Target, the Chorein N-terminal domain of human bridge-like lipid transfer protein family member 3B: GIIKKQILKHLSRFTKNLSPDKINLSTLKGEGELKNLELDEEVLQNMLDLPTWLAINKVFCNKASIRIPWTKLKTHPICLSLDKVIMEMSTC

Starting design, a 94-residue minibinder: HRLNVRIELRVGPPINPDDPDDDRKVNNALAFQMKAGIIASLIDLSVREGSRRLLRRTKRLLDLLTRETEDTEDENVLAAVAAAKEKFVAAEGQ

In silico complex, binder last:
């Protein structure tokens, strides 16, 4: 539904191949998981405003976890956790 | 130099499609936490290599991040920046 759409919206800004069918939400538990996300190095380089002496060569994320407190949405946040973002970087 | 950076990120605020600033808030929270993790890894590299130049460059990044996040209310961002600061202080004490 709409929460899945919003999560996709935010994640798609810096991921390469994210689609709705990759998000697997358990409506009973309010939990979701995405595995093996490909992140966009060029987008991240610009988004992070990194200095020219520091470059991102490769980025991926092993797992993204989503927790949605369905019964407490007004008082408890939706949690998105990236565990872990792994970057290969260079300095000059 | 090459380094491998490993970062755990959290975005805690409610996703609100009616807030015109929602995209910016989420993007900023992720970006600031990634910057903090990169800085932490650069501190480690600076110590391993004994590179005073890299440590100075890394301090400049940390100072900029501190200023950029000075007014944030995001607990995840605050925690990530605080951890990078503690790591820098520990590195100076060696």
């Amino acid at each position: 539904g709409i929460i899945k759409k919003q999560i996709l919206k935010h994640l798609s800004r810096f991921t390469k191949n994210l689609s709705p069918d990759k998000i697997n939400l358990s409506t009973l538990k309010g939990e979701g998981e995405l595995k093996n996300l490909e992140l966009d190095e060029e987008v991240l380089q610009n988004m992070l405003d990194l200095p020219t002496w520091l470059a991102i060569n490769k980025v991926f994320c092993n797992k993204a976890s989503i927790r949605i407190p369905w019964t407490k949405l007004k008082t408890h946040p939706i949690c998105l956790s990236l565990d872990k973002v792994i970057m290969e970087m260079s300095t000059c | 130099h090459r380094l491998n950076v490993r970062i755990e990120l959290r975005v805690g605020p409610p996703i609100n499609p009616d807030d015109p600033d929602d995209d910016r808030k989420v993007n900023n929270a992720l970006a600031f936490q990634m910057k903090a993790g990169i800085i932490a890894s650069l501190i480690d590299l600076s110590v391993r290599e004994g590179s005073r130049r890299l440590l100075r460059r890394t301090k400049r990044l940390l100072d900029l991040l501190t200023r950029e996040t000075e007014d944030t209310e995001d607990e995840n961002v605050l925690a990530a920046v605080a951890a990078a600061k503690e790591k820098f202080v520990a590195a100076e004490g060696q």

The site is an exposed strand edge, target Leu80 to Thr91, with a hydrophobic surface beside it. The binder's first strand pairs with that edge through backbone hydrogen bonds. Its first helix covers target Phe14, Leu44, Leu48, Met87 and Met89, and meets the polar target residues Lys9, His10 and Arg13. Its second helix rests on target Pro51 and Trp53.

All structures and binding effects here are computed, and none of these binders has been made or tested. Each step mutates the template, the best design so far, and is compared with it. Residues belong to the binder unless marked as the target's.

## Step 1: V5F

The predicted verdict on V5F is neutral. Val5 pairs with target Met87, whereas Phe5 pairs with target Met89 and also touches target Leu54 and Ser90. The pose shifts and the register, meaning which residues face each other across the strands, slips by two here. One set of hydrogen bonds apparently replaces another, and the template stays.

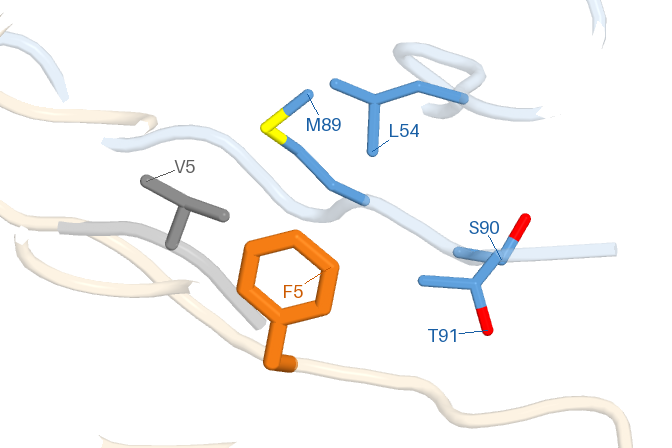
V5F, with the old side chain in gray, the new in orange, and target Leu54, Met89, Ser90 and Thr91 in blue. The close-ups each come from a single predicted structure, whose polar contacts are dashed; the discussion ignores those that don't recur across predictions.

## Step 2: V5W, M34L, R57Y

Once V5W, M34L and R57Y are made, the modelled interaction is about as strong as before. The strand slips the other way, pairing Trp5 with target Val85. Leu34 leaves target Leu44, Leu48 and Met87 for target Phe14, while Tyr57 adds packing on target Pro51. None is kept.

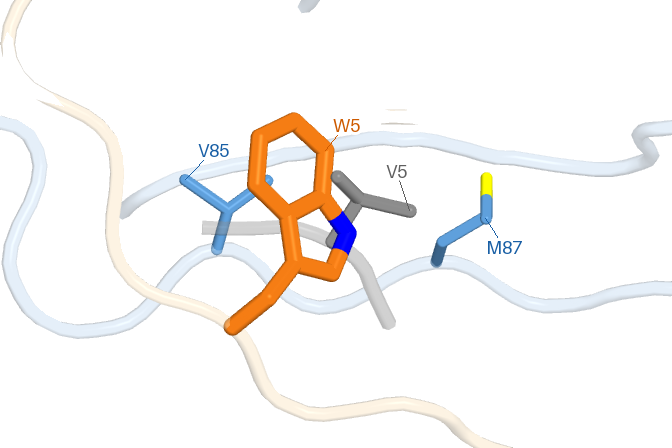
V5W beside target Val85 and Met87.

## Step 3: E8Y, D22T, R57Y

With E8Y, D22T and R57Y, predicted association is strongly disfavored relative to the template. The pose shifts, position 8 loses its salt bridge to target Lys84, and position 22 its hydrogen bond to target His10. Tyr57 sits much as in step 2, which hints that the other mutations matter, though neither is isolated.

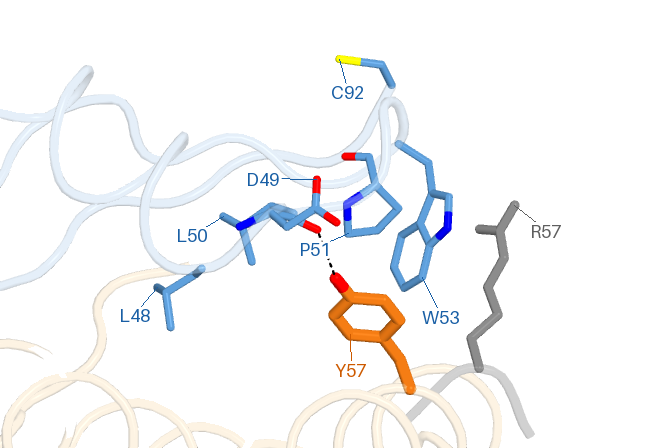
R57Y among target Asp49, Leu50, Pro51, Trp53 and Cys92.

## Step 4: E8D

E8D produces slightly tighter predicted binding. The shorter acid on the strand keeps the salt bridge to target Lys84 and stops packing against target Asp83, though it remains near that like charge. The contacts offer no firm explanation for the small gain. E8D enters the template.

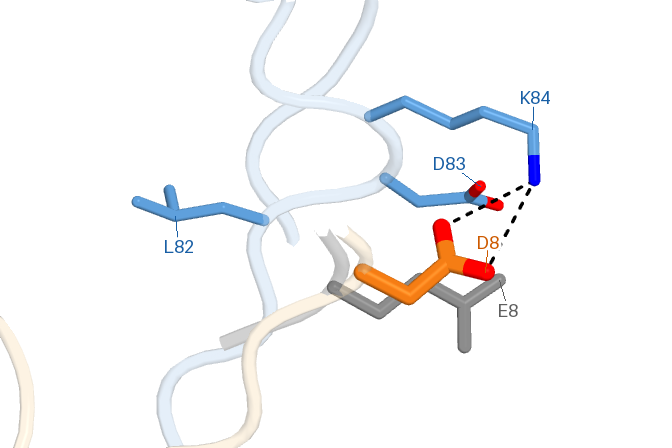
E8D beside target Leu82, Asp83 and Lys84.

## Step 5: R10N, V11F, P13F

Together, R10N, V11F and P13F are predicted to strengthen binding. Pro13 hardly reaches the target, but Phe13 pairs with and packs against target Leu80. Position 11 moves from that partner to target Leu82, shifting the register, and Asn10 bonds to the backbone of target Lys84.

Proline has no amide hydrogen to donate, so replacing it plausibly extends the pairing, although the credit cannot be divided. All three carry forward.

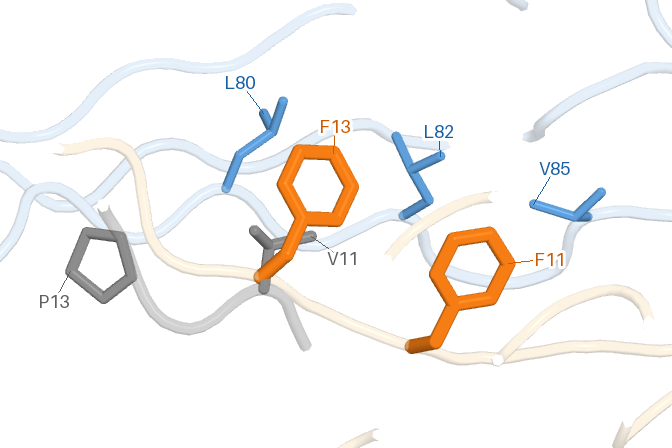
V11F and P13F with target Leu80, Leu82 and Val85.

## Step 6: F11V, F13P, L30I

The computed effect of F11V, F13P and L30I is neutral. Val11 returns to target Leu80, Pro13 loses its pairing, and Ile30 covers target Phe14 and Met47 as leucine does. The contacts do not explain why removing both rings costs so little, which cautions against crediting them alone for step 5. The template stays.

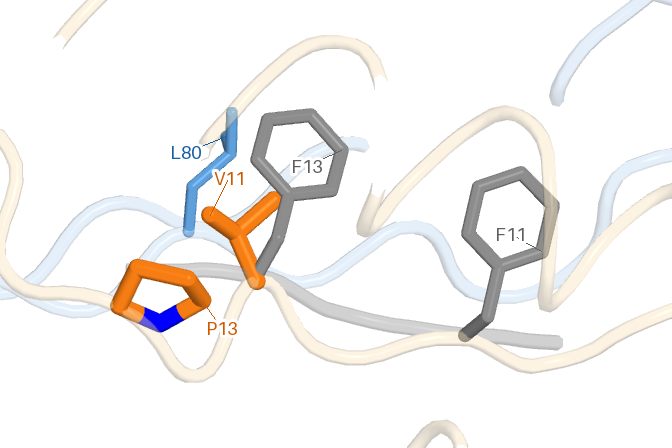
F11V and F13P near target Leu80.

## Step 7: V5I, N10D, F11E, A31F

V5I, N10D, F11E and A31F come out as a predicted loss. Ile5 still touches target Met89, and Phe31 gains packing on target Phe14, Met47 and Leu48. However, Glu11 gives up the contact with target Leu82, and Asp10 lies near target Asp83. Lost hydrophobic packing and charge repulsion may outweigh the gains.

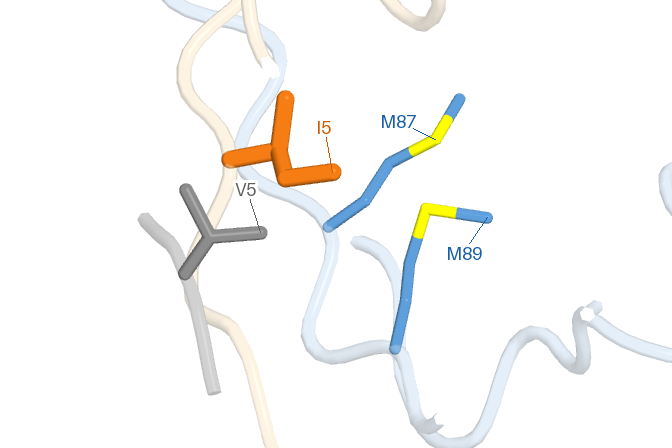
V5I beside target Met87 and Met89.

## Step 8: F11K, D22Q, A31I, L42W

After F11K, D22Q, A31I and L42W, the predicted interaction holds at the template's level. Lys11 and Gln22 lose the contacts with target Leu82 and His10, respectively. On the first helix, Ile31 settles against target Met47 and Leu48, and Trp42 reaches target Met89 to Thr91, perhaps compensating. None is kept.

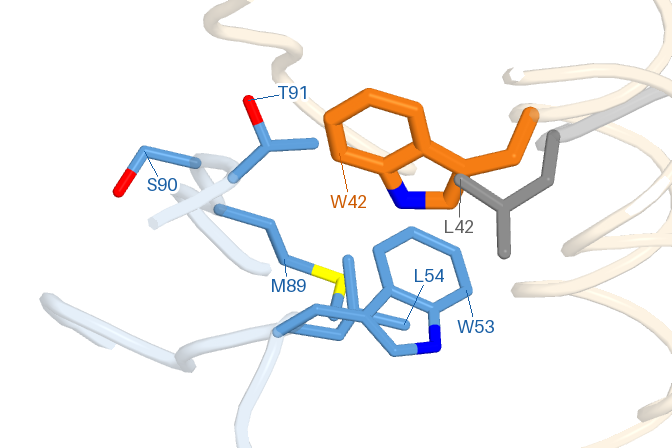
L42W among target Trp53, Leu54, Met89, Ser90 and Thr91.

## Step 9: V5R, F13W, N27K, K35I

The binder carrying V5R, F13W, N27K and K35I is expected to associate less well than the template. Arg5 keeps valine's backbone pairing with target Met89 but loses the packing, and Lys27 drops the hydrogen bond to target Arg13. Ile35 stays on target Leu48, and Trp13 adds target Leu82. A charge may suit the nonpolar surroundings of position 5 poorly.

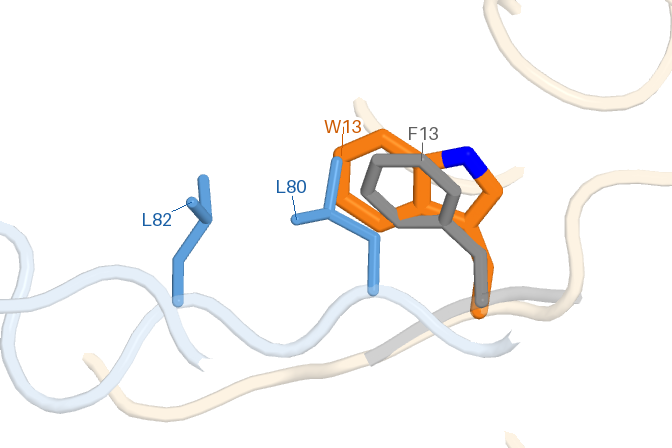
F13W beside target Leu80 and Leu82.

## Step 10: V26H

V26H yields equivalent binding in the model. This first-helix position loses its packing on target His10, and Asp23 its salt bridge to target Lys9. New contacts, from Phe11 to target Phe14 and from the Pro14 backbone to target His10, may make up the difference. Val26 stays.

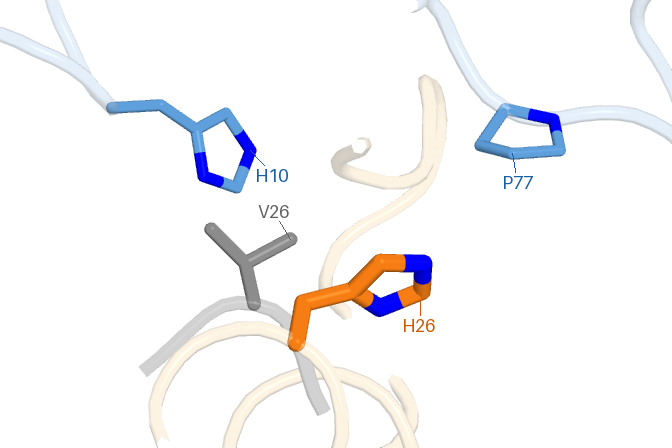
V26H with target His10 and Pro77.

## Step 11: L3T, R6M, L9Q, M34I

L3T, R6M, L9Q and M34I weaken predicted binding. Thr3 and Gln9 take new backbone partners, target Met89 and Leu82, while Met6 stays on target Ile86. Ile34 no longer reaches target Leu44. Polar replacements for two strand leucines and a shorter side chain at 34 could each contribute.

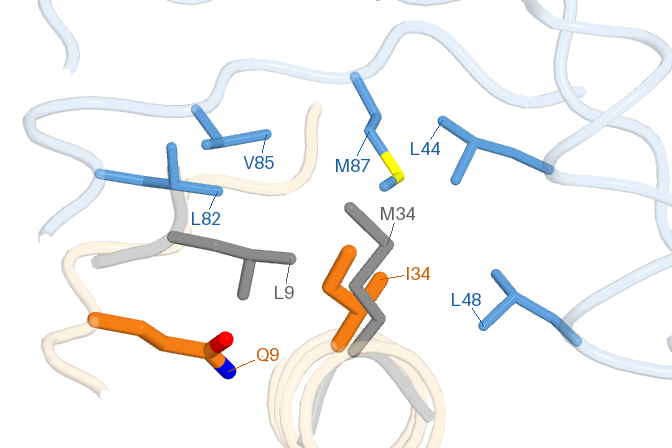
M34I and L9Q among target Leu44, Leu48, Leu82, Val85 and Met87.

## Step 12: D8M, I15W, N16I

For D8M, I15W and N16I, the expected effect is neutral. Met8 exchanges the salt bridge to target Lys84 for packing. In the loop, Trp15 reaches target Ile2 and Leu73 but loses backbone pairing with target Ile78, and Ile16 only grazes target Gln6. The trades seem to cancel, and the template stays.

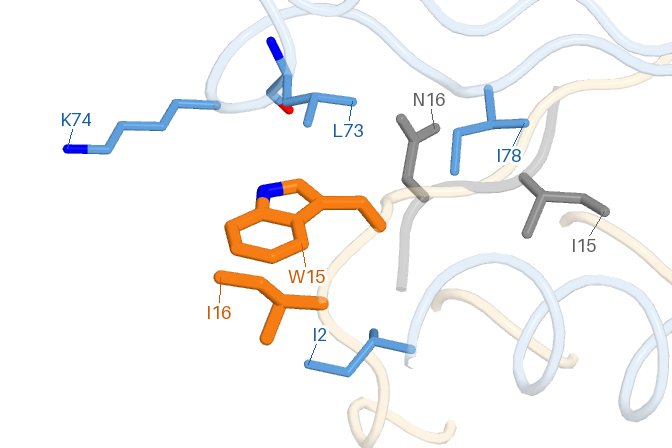
I15W and N16I near target Ile2, Leu73, Lys74 and Ile78.

## Step 13: D8E, L9V, N10T, D22N

D8E, L9V, N10T and D22N amount to a predicted gain. Leu9 pairs with target Lys84 and Val85, whereas Val9 pairs with and packs against target Leu82, restoring the starting register. Thr10 bonds to target Ser81, and Phe13 now nestles among target Gln6, Ile7, His10, Ile78 and Leu80.

Beta-branched valine and threonine favor strands and may steady this arrangement, despite the lost salt bridge at 8 and hydrogen bond at 22. All four join the template.

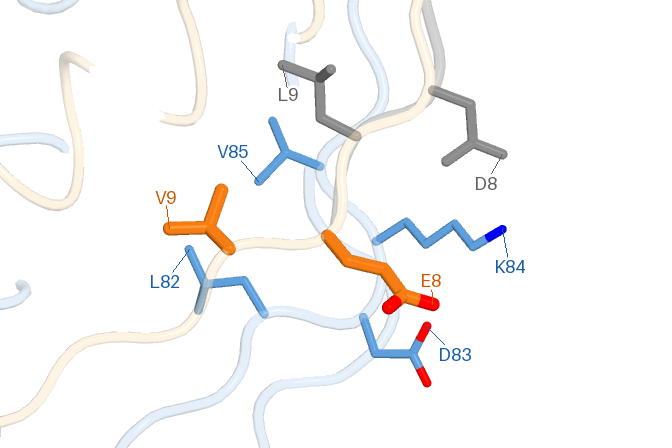
L9V and D8E along target Leu82, Asp83, Lys84 and Val85.

## Step 14: F11M, L42Y, R57Y

Making F11M, L42Y and R57Y undermines the modelled interaction. The pose shifts, and Met11 packs against target Val85 instead of target Leu80 and Leu82. Tyr42 gains a hydrogen bond to target Thr91, while Tyr57 loses arginine's bond to target Cys92. The changed strand packing is one possible cause.

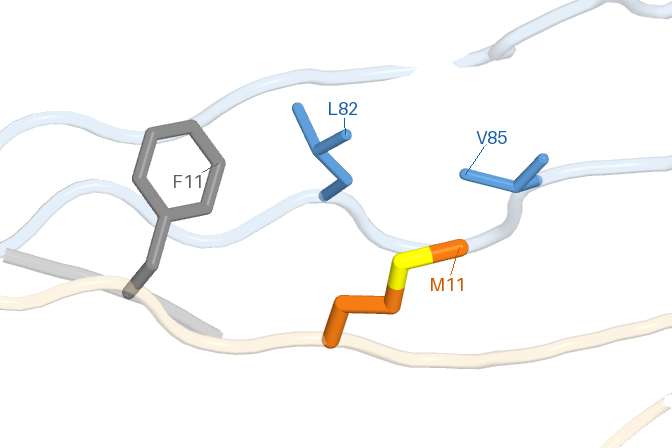
F11M beside target Leu82 and Val85.

## Step 15: V5F, I7V, F13A

With V5F, I7V and F13A, predicted association is on par with the template. The strand slides as in step 1. Ala13 gives up the ring's broad packing, but Phe5 spreads over target Leu54 and Met89 to Thr91, and Val7 touches target Met87 and Met89. One end of the strand may compensate for the other. None is kept.

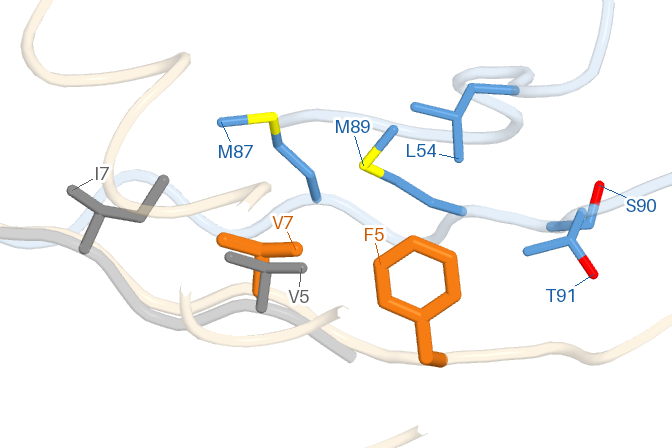
V5F and I7V with target Leu54, Met87, Met89, Ser90 and Thr91.

## Step 16: R6L, F13Y, I38L

R6L, F13Y and I38L produce far looser predicted binding. Tyr13 keeps its backbone pairing but, of phenylalanine's packing partners, retains only target His10. Leu38 trades target Met87 for target Leu50, and Leu6 touches target Ile86. The added hydroxyl may fit the largely nonpolar pocket poorly, though this step does not isolate it.

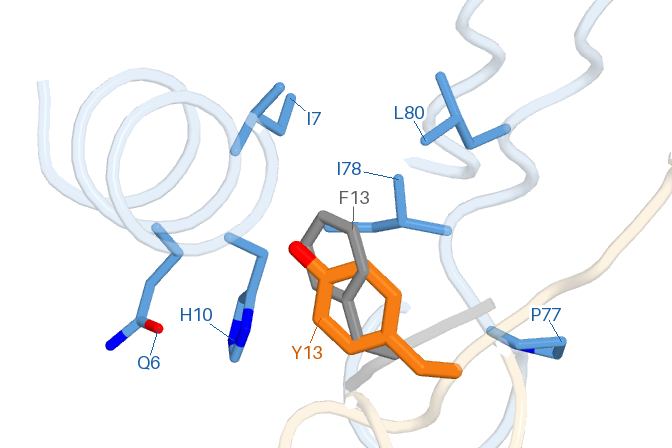
F13Y among target Gln6, Ile7, His10, Ile78 and Leu80.

## Step 17: F11V

F11V is computed to weaken binding. Phe11 covers target Leu80 and Leu82, whereas Val11 touches only the latter and the strand slips. The ring probably helps hold this template's register. The same mutation belongs to a neutral set in step 6, so its cost appears to depend on context.

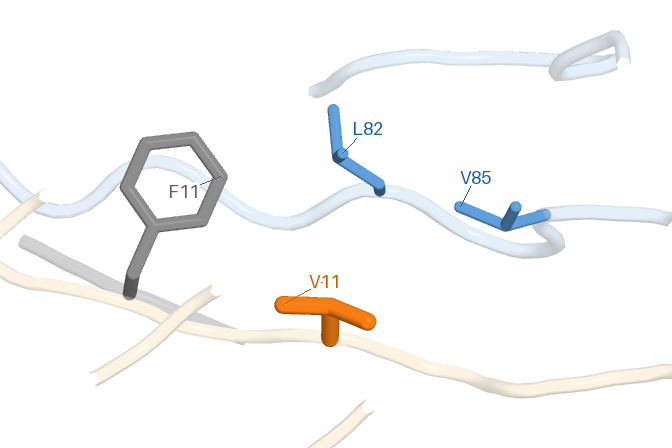
F11V beside target Leu82 and Val85.

## Step 18: N27D

The predicted effect of N27D is neutral. The hydrogen bond to target Arg13 becomes a salt bridge and Asp27 touches target Met47, while Met34 loses target Val85. Surface charge pairs often gain little because both partners must shed water, which may apply here. Asn27 stays.

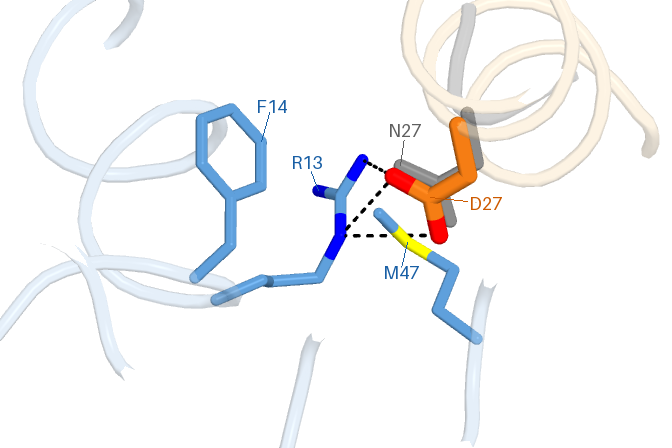
N27D with target Arg13, Phe14 and Met47.

## Step 19: R2I, F11I, F13H

The modelled verdict on R2I, F11I and F13H is a loss. Ile2 gains packing on target Glu88 and Ser90, but Ile11 loses target Leu82, and His13 keeps neither phenylalanine's pocket nor its pairing with target Ile78. Reduced hydrophobic burial at this end of the strand is a plausible cause.

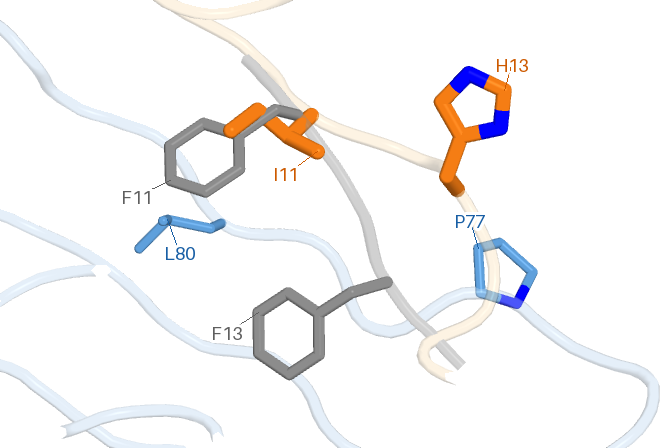
F13H and F11I near target Pro77 and Leu80.

## Final design

The best design is the template from step 13, predicted to bind far better than the start. It carries L9V, R10T, V11F, P13F and D22N, with position 8 back at glutamate.

Final sequence: HRLNVRIEVTFGFPINPDDPDNDRKVNNALAFQMKAGIIASLIDLSVREGSRRLLRRTKRLLDLLTRETEDTEDENVLAAVAAAKEKFVAAEGQ

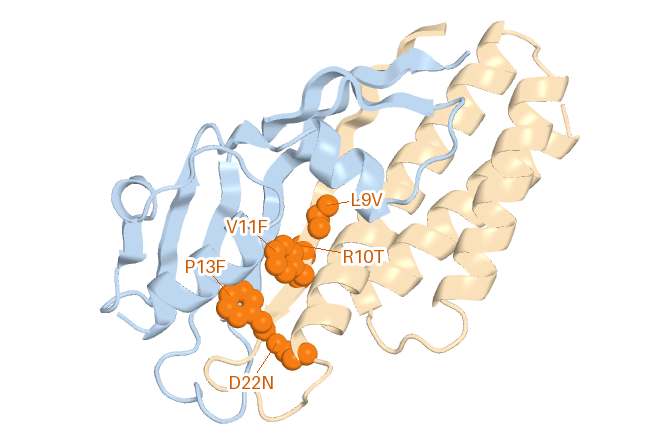
The final complex, with the target in pale blue, the binder in pale orange, and side chains that differ from the start as orange spheres.

## What the target wants

The predictions favor a strand whose odd positions, His1 to Phe13, pair along the target from Thr91 back to Ile78. Leu3, Val5 and Ile7 supply aliphatic packing on target Met89 and Met87. Beta-branched Val9 and Thr10 lead into two phenylalanines, with Phe11 over target Leu80 and Leu82 and Phe13 between the target's strand and its N-terminal helix. Of these last four positions, only 11 is tested alone.

On the helices, the favored design places hydrophobic Leu30, Met34, Ile38 and Leu42 across target Phe14, Leu48, Met87 and Leu54, while Leu54, Arg57 and Leu61 of the binder cover target Trp53. Acidic or polar side chains at 23 and 27 suit target Lys9 and Arg13.

The predictions argue against shrinking Phe11 in this design. Less certainly, because the mutations come in groups, they disfavor tyrosine or histidine at 13, arginine at 5, polar residues at 3 and 9, and extra acids near target Asp83. Added bulk at 5, 15, 31 or 42 makes new contacts but brings no predicted gain in the combinations tried.